# Reading an antibody interface through its substitutions

The target is a regulatory protein, or possibly one domain of it: MELKVKEVIKAKGFTMQQVADMLGITRDTLTRNINGNPTIETLEKIAKALGTSVSDLLDEEKPELEDKNTITCPVCHTKFKMER

The starting binder is an antibody Fv: VH: EVQLVESGGGLVQPGGSLRLSCAASGFTFSDSTMHWVRQAPGKGLEWVAYIMIQYSVPYYADSVKGRFTISADTSKNTAYLQMNSLRAEDTAVYYCARDPLYSSYRNNALDYWGQGTLVTVSS VL: DIQMTQSPSSLSASVGDRVTITCRASQSTDNGVAWYQQKPGKAPKLLIYSDSRLQSGVPSRFSGSRSGTDFTLTISSLQPEDFATYYCQQMDDDARVTFGQGTKVEIK

A model of the two together, with the target as the first chain:
């Protein structure tokens, strides 16, 4: 299980400095947490500040919202864009 | 409809104080970052300050740090800029502008602007 | 401390011309660039955010792109209402905002 906290921060349009300030810590402390072995409690604080879930900080395939007009075929795993 | 209405500008002597207000409507105020951006006569845009309202986290340009204070009152949907120790170079039209938070991303861009309020610092 | 240097500082163009305005950031950053249009006596209006995303209600003749620290606003076919001053804007790694100095687009 890999951390992608910095990628999620960037995808949400925040800087590392902004997130550190929301958490009441230094940017260096945030960097150490992200690059090290943060506790689940630390990840929960970061997720709350970002308005997201801890699973989004751990899941490489969902750093962004999916297009609402796409569906996935359960058999062939092909994504479709529905035309409206 | 998103609206931002600045008020509180006027003529003030050097060393004086002034408080600007930005009354907001048409959106969830606490989910926004509110900015003050100024423009001296005939000059370009200069960012002054912003506040991440939900977190009460402010940021300032170096030119105003220690003299200006940005704040927000969520009960009134209003942002404020308290300007102290005013100098002639603070003369400008002051705009408030919104940087909204979206559920999927934030763009660090000012999508709605007020019409501005003029501050003149002169003897 | 990021500086945003726009070029040119002014240009003259005719209706129908393709216009290109460049901003160069003094430092590499992952933050997106926004572009604004301002007409005399009016507040700025957002055109482009996140380098290349078109703001709602903005004509598709406006486009933006990034190449490294160079950011470009393009107007594919200049219209009479496009004569204005254009600004780029970015946030630096210290969460401070910087505007470019502006580019005035004038009628030829």
């Amino acid at each position: 299980m890999e951390l992608k906290v910095k990628e999620v921060i960037k995808a949400k349009g925040f800087t590392m400095q902004q997130v550190a300030d929301m958490l009441g810590i230094t940017r260096d402390t945030l960097t150490r947490n992200i690059n090290g072995n943060p506790t689940i409690e630390t990840l929960e604080k970061i997720a709350k500040a970002l308005g997201t879930s801890v699973s989004d900080l751990l899941d490489e395939e969902k750093p962004e919202l999916e297009d609402k007009n796409t569906i996935t075929c359960p058999v062939c795993h092909t994504k479709f864009k529905m035309e409206r | 409809e998103v609206q931002l209405v600045e008020s509180g500008g006027g003529l003030v002597q050097p060393g004086g104080s002034l408080r600007l207000s930005c009354a907001a409507s048409g959106f969830t105020f606490s989910d926004s970052t509110m900015h003050w951006v100024r423009q001296a006569p005939g000059k370009g845009l200069e960012w002054v300050a912003y506040i991440m309202i939900q977190y009460s986290v402010p940021y300032y340009a170096d030119s105003v740090k220690g003299r200006f204070t940005i704040s927000a009152d969520t009960s009134k949907n209003t942002a404020y800029l308290q300007m102290n120790s005013l100098r002639a170079e603070d003369t400008a039209v002051y705009y408030c502008a919104r940087d909204p938070l979206y559920s999927s991303y934030r763009n660090n861009a000012l999508d709605y602007w007020g019409q501005g309020t003029l501050v003149t610092v002169s003897s | 401390d990021i500086q945003m240097t726009q070029s040119p500082s002014s240009l003259s163009a005719s209706v129908g011309d393709r216009v290109t305005i460049t901003c160069r950031a003094s430092q590499s950053t992952d933050n997106g660039v926004a572009w604004y249009q301002q007409k005399p006596g009016k507040a700025p209006k957002l055109l482009i955010y996140s380098d290349s995303r078109l703001q709602s209600g903005v004509p598709s003749r406006f486009s933006g792109s990034r190449s490294g620290t160079d950011f470009t606003l393009t107007i594919s076919s200049l219209q009479p209402e496009d004569f204005a001053t254009y600004y780029c804007q970015q946030m630096d790694d210290d969460a401070r905002v910087t505007f470019g100095q502006g580019t005035k687009v004038e009628i030829k």

Numbering is sequential along each chain and follows no antibody scheme. Every structure and binding outcome here is computed, with nothing measured.

The site centers on the target's G13–T15 loop and the following helix, which displays Q17, Q18, D21 and M22. The antibody's CDR-H2 lies against that helix, CDR-H3 meets the loop, and the light chain reaches the target's K10, T15 and R27. Each round compares a variant with the best design so far, the parent.

## Heavy-chain Y50R

Does heavy-chain Y50R, in CDR-H2, help or hurt predicted binding? It hurts, so the parent stays.

The tyrosine hydrogen-bonds to target Q18, which arginine only grazes. Hydrogen bonds from other binder residues to target A49 and R27 also disappear, despite new heavy-chain Y102 contacts around target L50. A rigid ring probably positions its polar tip better than a flexible, charged chain does.

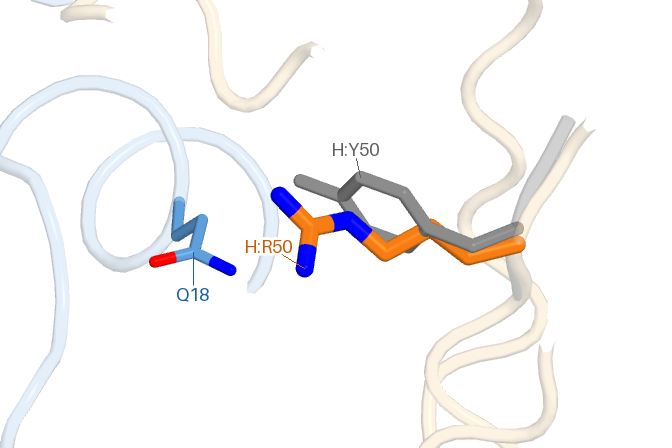
Heavy-chain Y50R beside target Q18, with the old side chain gray, the new one orange and target residues blue. Each close-up shows one of several predicted models, with close polar atoms joined by dashes; the text counts only contacts that most of the models share.

## Light-chain D94G

Is the effect of light-chain D94G on predicted affinity positive, negative or null? Roughly null, and the parent is kept.

This CDR-L3 aspartate forms a salt bridge with target R27, while glycine merely brushes target Q17. The bridge may contribute little, as often happens when water competes for both charges.

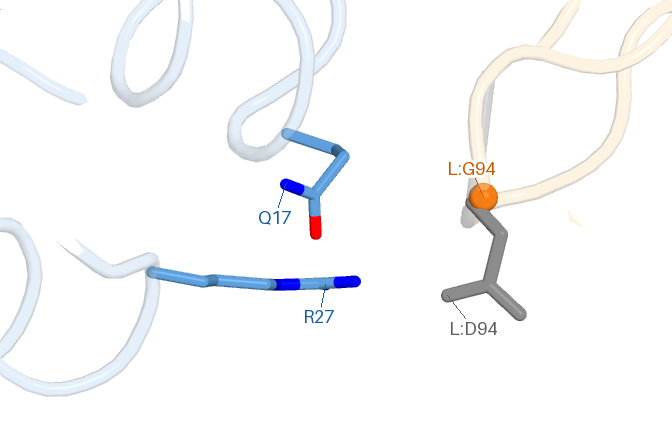
Light-chain D94G with target Q17 and R27.

## Heavy-chain N107S / light-chain M91L

Is the heavy-chain N107S / light-chain M91L variant predicted to bind more poorly? No, more strongly, and it becomes the parent.

Heavy-chain 107, in CDR-H3, has no stable target contact either way. In CDR-L3, leucine rests on target T15 as methionine did. The antibody shifts, bringing heavy-chain S104 onto target G51 and heavy-chain Y105 onto target K12, while heavy-chain L101 leaves target F14. Branched leucine may fit more snugly, but either substitution could be responsible.

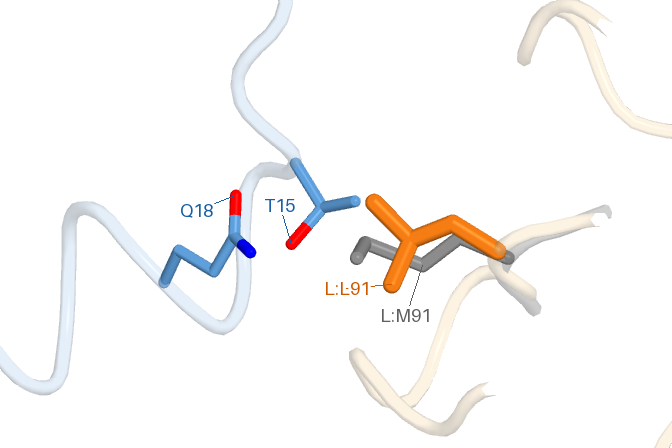
Light-chain M91L with target T15 and Q18.

## Heavy-chain M52E/Y55F

Does modelled binding drop with heavy-chain M52E/Y55F? Yes, steeply, and the pair is discarded.

In the parent's CDR-H2, the methionine lies against target Q18 and M22, and the tyrosine also meets target M22. The variant cannot be placed reliably, so its contacts are unknown. Putting a charge against a greasy methionine is a plausible cause, though this round cannot separate the substitutions.

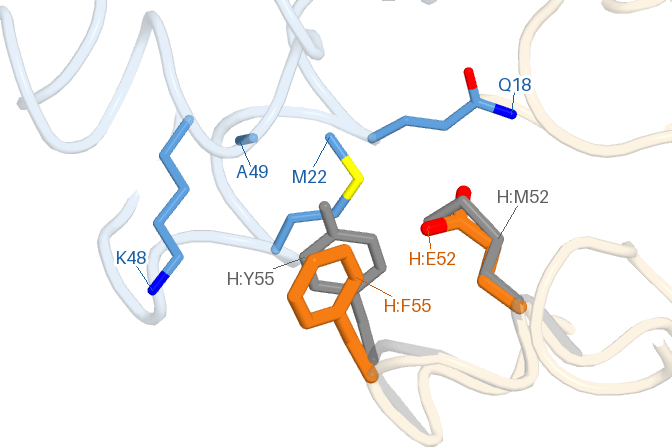
Heavy-chain M52E/Y55F laid onto the parent's pose, with target Q18, M22, K48 and A49.

## Light-chain L91S

Does light-chain L91S help or hurt? It hurts predicted binding, so leucine stays.

Serine loses the leucine's contact with target T15, probably because it is too short and polar to fill the space. CDR-H3 also resettles, gaining contacts with target F14 and A49 but losing others with target K12 and G51.

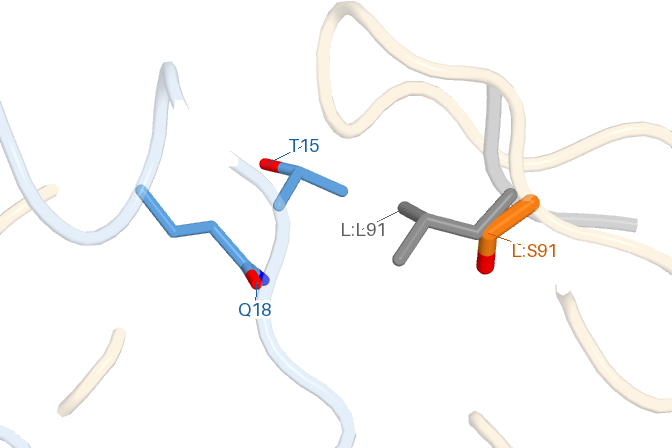
Light-chain L91S with target T15 and Q18.

## Heavy-chain M52R

Is heavy-chain M52R positive, negative or neutral for computed affinity? Strongly negative, and the parent stands.

Methionine nestles against target Q18 and M22, whereas the arginine variant yields no trustworthy arrangement. Designs with either charge here have now fared very badly, suggesting that this spot needs a nonpolar side chain.

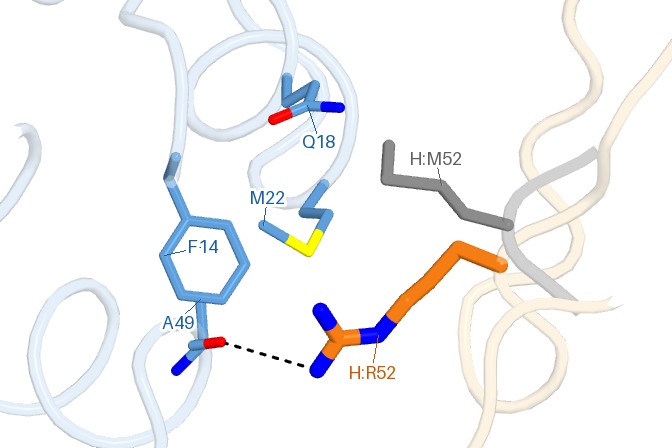
Heavy-chain M52R with target F14, Q18, M22 and A49.

## Light-chain L91M/D93R

Is it true that light-chain L91M/D93R weakens predicted binding? Yes, and neither substitution is kept.

Both CDR-L3 contacts survive: methionine meets target T15, and light-chain 93 still hydrogen-bonds through its backbone to target R27. As the antibody moves, heavy-chain Y59 loses its packing against target D21. Undoing the leucine could be costly, as could placing one arginine near another.

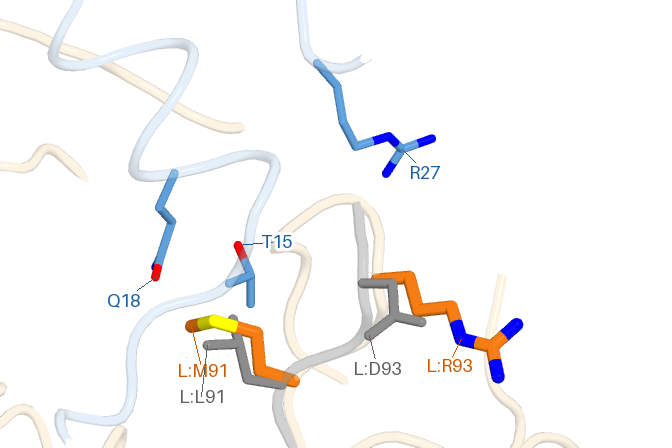
Light-chain L91M/D93R with target T15, Q18 and R27, the old binder laid onto the new pose.

## Heavy-chain V57S

Does computed binding fall with heavy-chain V57S? Yes, it falls, so valine remains.

This CDR-H2 valine presses against target D21, which serine hardly reaches in the shifted complex. A polar side chain might seem the natural neighbor for aspartate, but valine's bulk appears to matter more.

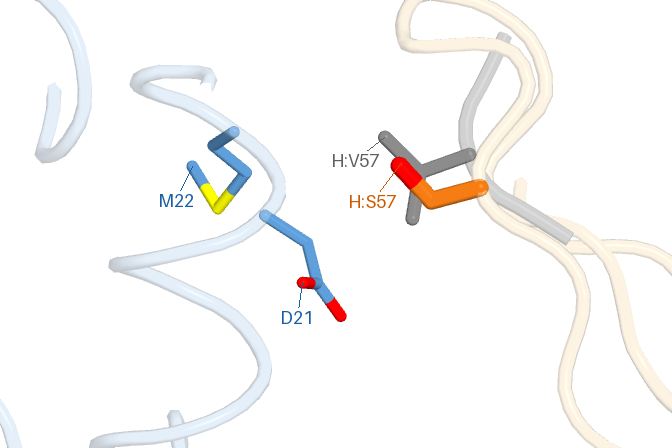
Heavy-chain V57S with target D21 and M22.

## Heavy-chain S104N

Does heavy-chain S104N help or hurt modelled binding? Neither, and the parent is unchanged.

The CDR-H3 serine sits against target G51 and hydrogen-bonds to its backbone. After a shift, asparagine only skims target K12 and G51, so that hydrogen bond looks dispensable.

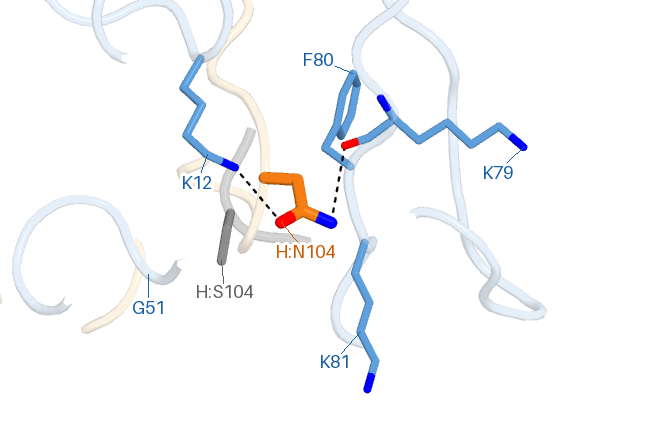
Heavy-chain S104N with target K12, G51 and K79–K81, the old binder laid onto the new pose.

## Heavy-chain Y55F

Is the predicted effect of heavy-chain Y55F on affinity positive, negative or null? Positive, making this the new parent.

Without the hydroxyl, the ring keeps its contact with target M22 and, as the antibody adjusts, also reaches target A49. These nonpolar helix residues plausibly prefer a wholly nonpolar partner. The result also points to the glutamate as the trouble in heavy-chain M52E/Y55F.

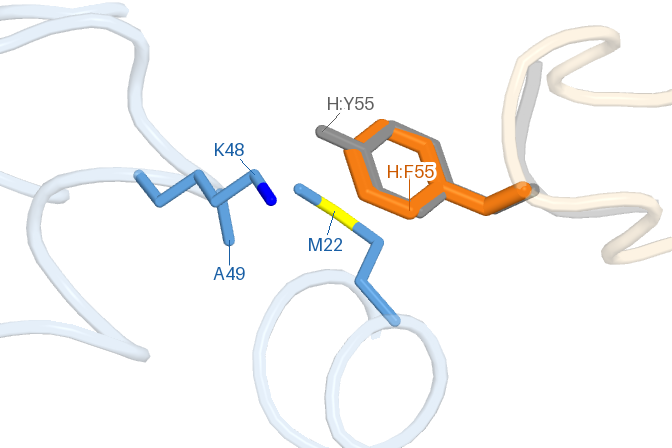
Heavy-chain Y55F with target M22, K48 and A49.

## Heavy-chain S103G / light-chain N31F

Should we expect poorer binding from heavy-chain S103G / light-chain N31F? No, predicted binding strengthens, and both are carried forward.

In CDR-L1, asparagine only grazed target T15, while phenylalanine covers the target's G13, F14 and T15. In CDR-H3, serine had no lasting contact, and glycine lightly brushes target L50 and K81. The repositioned heavy chain gains contacts with target F14, F80 and K12, though some packing against target D21 and Q17 is lost. A flat ring covering the loop is an appealing explanation, but glycine's flexibility may contribute too.

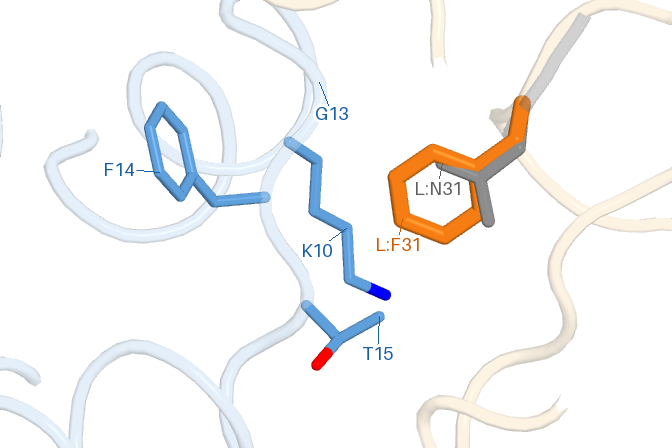
Light-chain N31F with target K10 and G13–T15, the old binder laid onto the new pose.

## Heavy-chain T33I/D99Q

Does predicted binding drop with heavy-chain T33I/D99Q? No, it holds about steady, and the parent stays.

Neither position, in CDR-H1 and CDR-H3 respectively, engages the target consistently before or after. Heavy-chain Y102 moves from target F80 to target F14 and A49, and some contacts with target K12 go. The gains and losses may cancel.

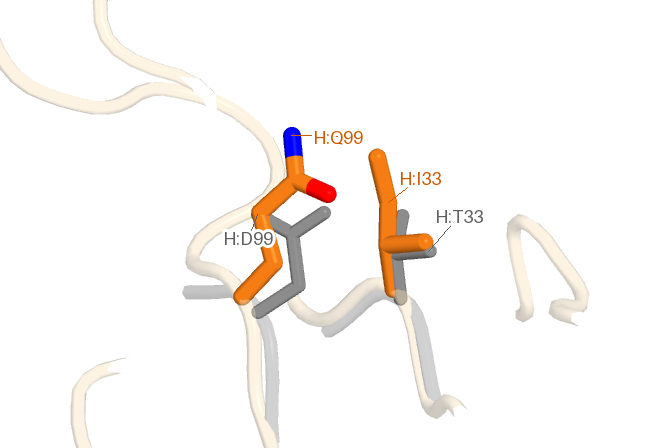
Heavy-chain T33I/D99Q, with no target residue close enough to draw.

## Heavy-chain R106G

Does heavy-chain R106G help or hurt computed binding? It hurts, so arginine is retained.

This CDR-H3 residue makes a backbone-to-backbone hydrogen bond with target K12, lies along target F14 and hydrogen-bonds to target Q18. Glycine manages only glancing contact with target A11–G13, and neighboring contacts rearrange. Arginine likely suits the spot because it combines a long hydrocarbon stem with a polar tip.

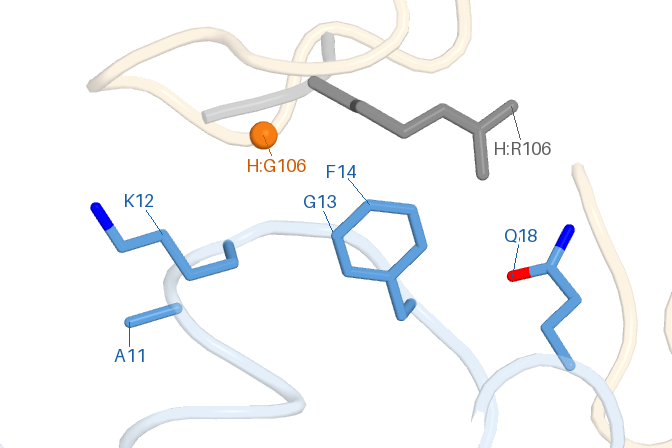
Heavy-chain R106G with target A11–F14 and Q18.

## Light-chain R53H/L54N

Is light-chain R53H/L54N positive, negative or neutral for modelled affinity? About neutral, and the pair is not adopted.

Neither original CDR-L2 residue holds onto the target. Histidine just reaches target K68, and asparagine makes no stable contact. Heavy-chain Y102 slips off target F80 at little apparent cost, suggesting that contact is peripheral.

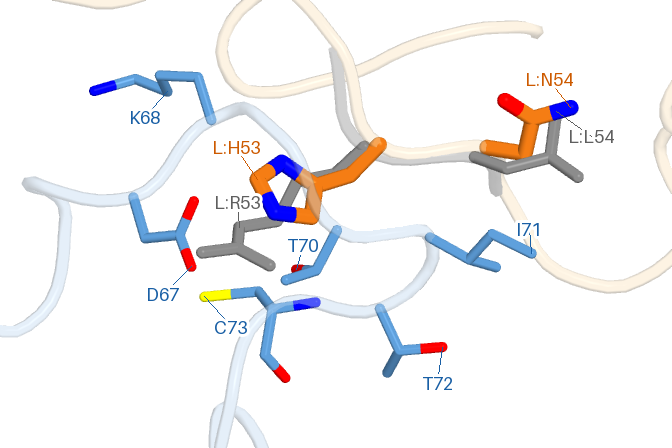
Light-chain R53H/L54N with target D67, K68 and T70–C73, the old binder laid onto the new pose.

## Heavy-chain F27Y / light-chain D30W

Is heavy-chain F27Y / light-chain D30W predicted to bind more poorly than the parent? Yes, so it is set aside.

Heavy-chain 27, in CDR-H1, stays off the interface. In CDR-L1, tryptophan gives up the aspartate's salt bridge to target K10, spreads over target K6, K10 and T15, and hydrogen-bonds to the backbone of target F14. Meanwhile, light-chain L91 loses target T15. The extra surface may not repay those losses, although the heavy-chain substitution could share the blame.

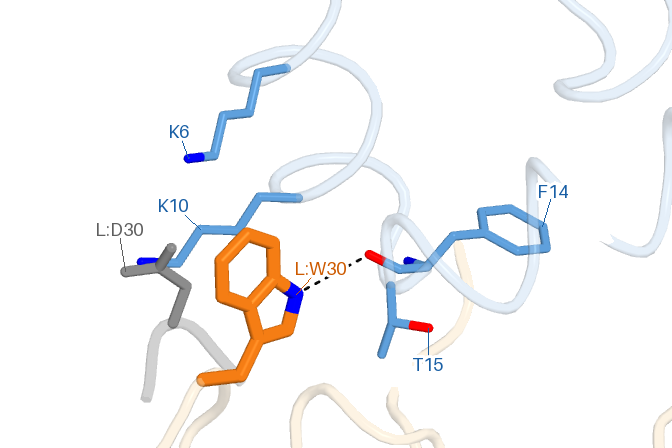
Light-chain D30W with target K6, K10, F14 and T15.

## Heavy-chain Y50W / light-chain S56T

Does expected binding decline with heavy-chain Y50W / light-chain S56T? Yes, it declines, and the parent is kept.

Tryptophan leans on target Q18 without the tyrosine's hydrogen bond, and heavy-chain M52 loses target F14. In CDR-L2, threonine drops the serine's faint contact with target H77. The missing hydrogen bond would also fit the heavy-chain Y50R result, though this pair does not isolate it.

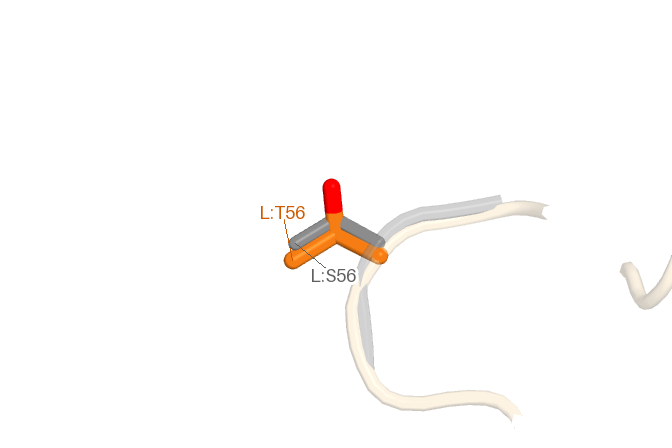
Light-chain S56T, the old binder laid onto the new pose, with no target residue near enough to draw.

## Heavy-chain L101W/Y105F

Does heavy-chain L101W/Y105F help or hurt? It hurts predicted binding, and neither CDR-H3 substitution is carried forward.

Tryptophan keeps the leucine's contact with target F14 and adds target L50 and G51. Phenylalanine, however, only skims target K12, where tyrosine sat firmly, and heavy-chain S104 loses its hydrogen bond to that lysine. The bulkier ring may displace the loop, or the lost hydroxyl may matter.

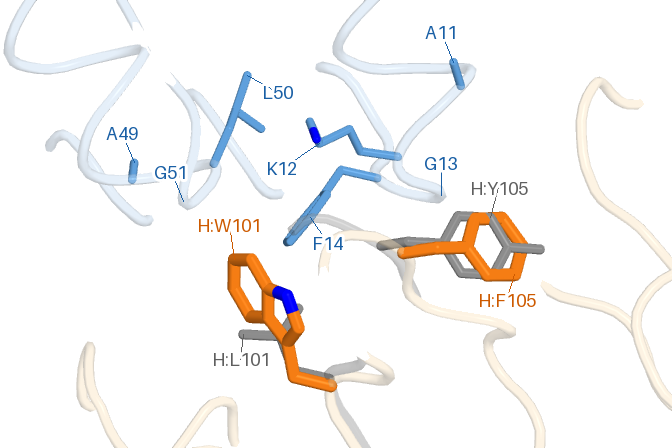
Heavy-chain L101W/Y105F with target A11–F14 and A49–G51, the old binder laid onto the new pose.

## Heavy-chain D31L

Is the effect of heavy-chain D31L on computed affinity positive, negative or null? Essentially null, so the parent remains.

Neither side chain at this CDR-H1 position makes a lasting target contact. The complex shifts and heavy-chain Y102 leaves target F80, again with no clear penalty.

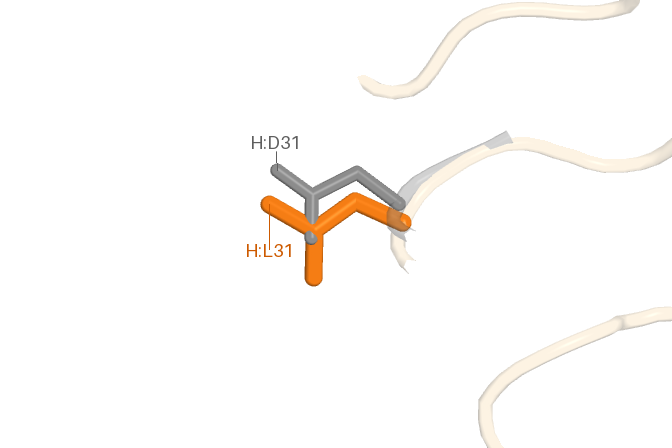
Heavy-chain D31L, the old binder laid onto the new pose, with no target residue within drawing range.

## Heavy-chain Y55F/S103G/N107S with light-chain N31F/M91L

The best design overall combines these substitutions and is predicted to bind far better than the start, with a confidently modelled interface.

Its sequence is: VH: EVQLVESGGGLVQPGGSLRLSCAASGFTFSDSTMHWVRQAPGKGLEWVAYIMIQFSVPYYADSVKGRFTISADTSKNTAYLQMNSLRAEDTAVYYCARDPLYGSYRSNALDYWGQGTLVTVSS VL: DIQMTQSPSSLSASVGDRVTITCRASQSTDFGVAWYQQKPGKAPKLLIYSDSRLQSGVPSRFSGSRSGTDFTLTISSLQPEDFATYYCQQLDDDARVTFGQGTKVEIK

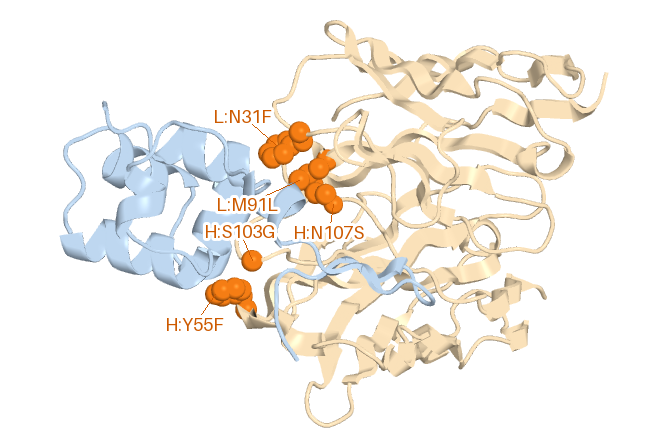
The final complex, with the target pale blue, the binder pale orange and side chains that differ from the start as orange spheres.

## What this target wants from a binder

Along the target's Q18–M22 stretch, the predictions favor nonpolar packing with a well-placed hydrogen bond. That means methionine at heavy-chain 52, phenylalanine at heavy-chain 55 against target M22 and A49, valine at heavy-chain 57, and tyrosine at heavy-chain 50 to bond with target Q18.

At the target's G13–T15 loop, they favor arginine at heavy-chain 106 and leucine over serine at light-chain 91. They also lean toward an aromatic ring at light-chain 31 and an aspartate at light-chain 30 facing target K10, though that evidence comes from paired substitutions.

Above all, the predictions argue against a charge at heavy-chain 52. They also disfavor shrinking heavy-chain V57, heavy-chain R106 or light-chain L91. Extra bulk is no shortcut, since every pair that introduced tryptophan lowered predicted binding. Light-chain 94, heavy-chain 104 and several positions off the interface appear more forgiving.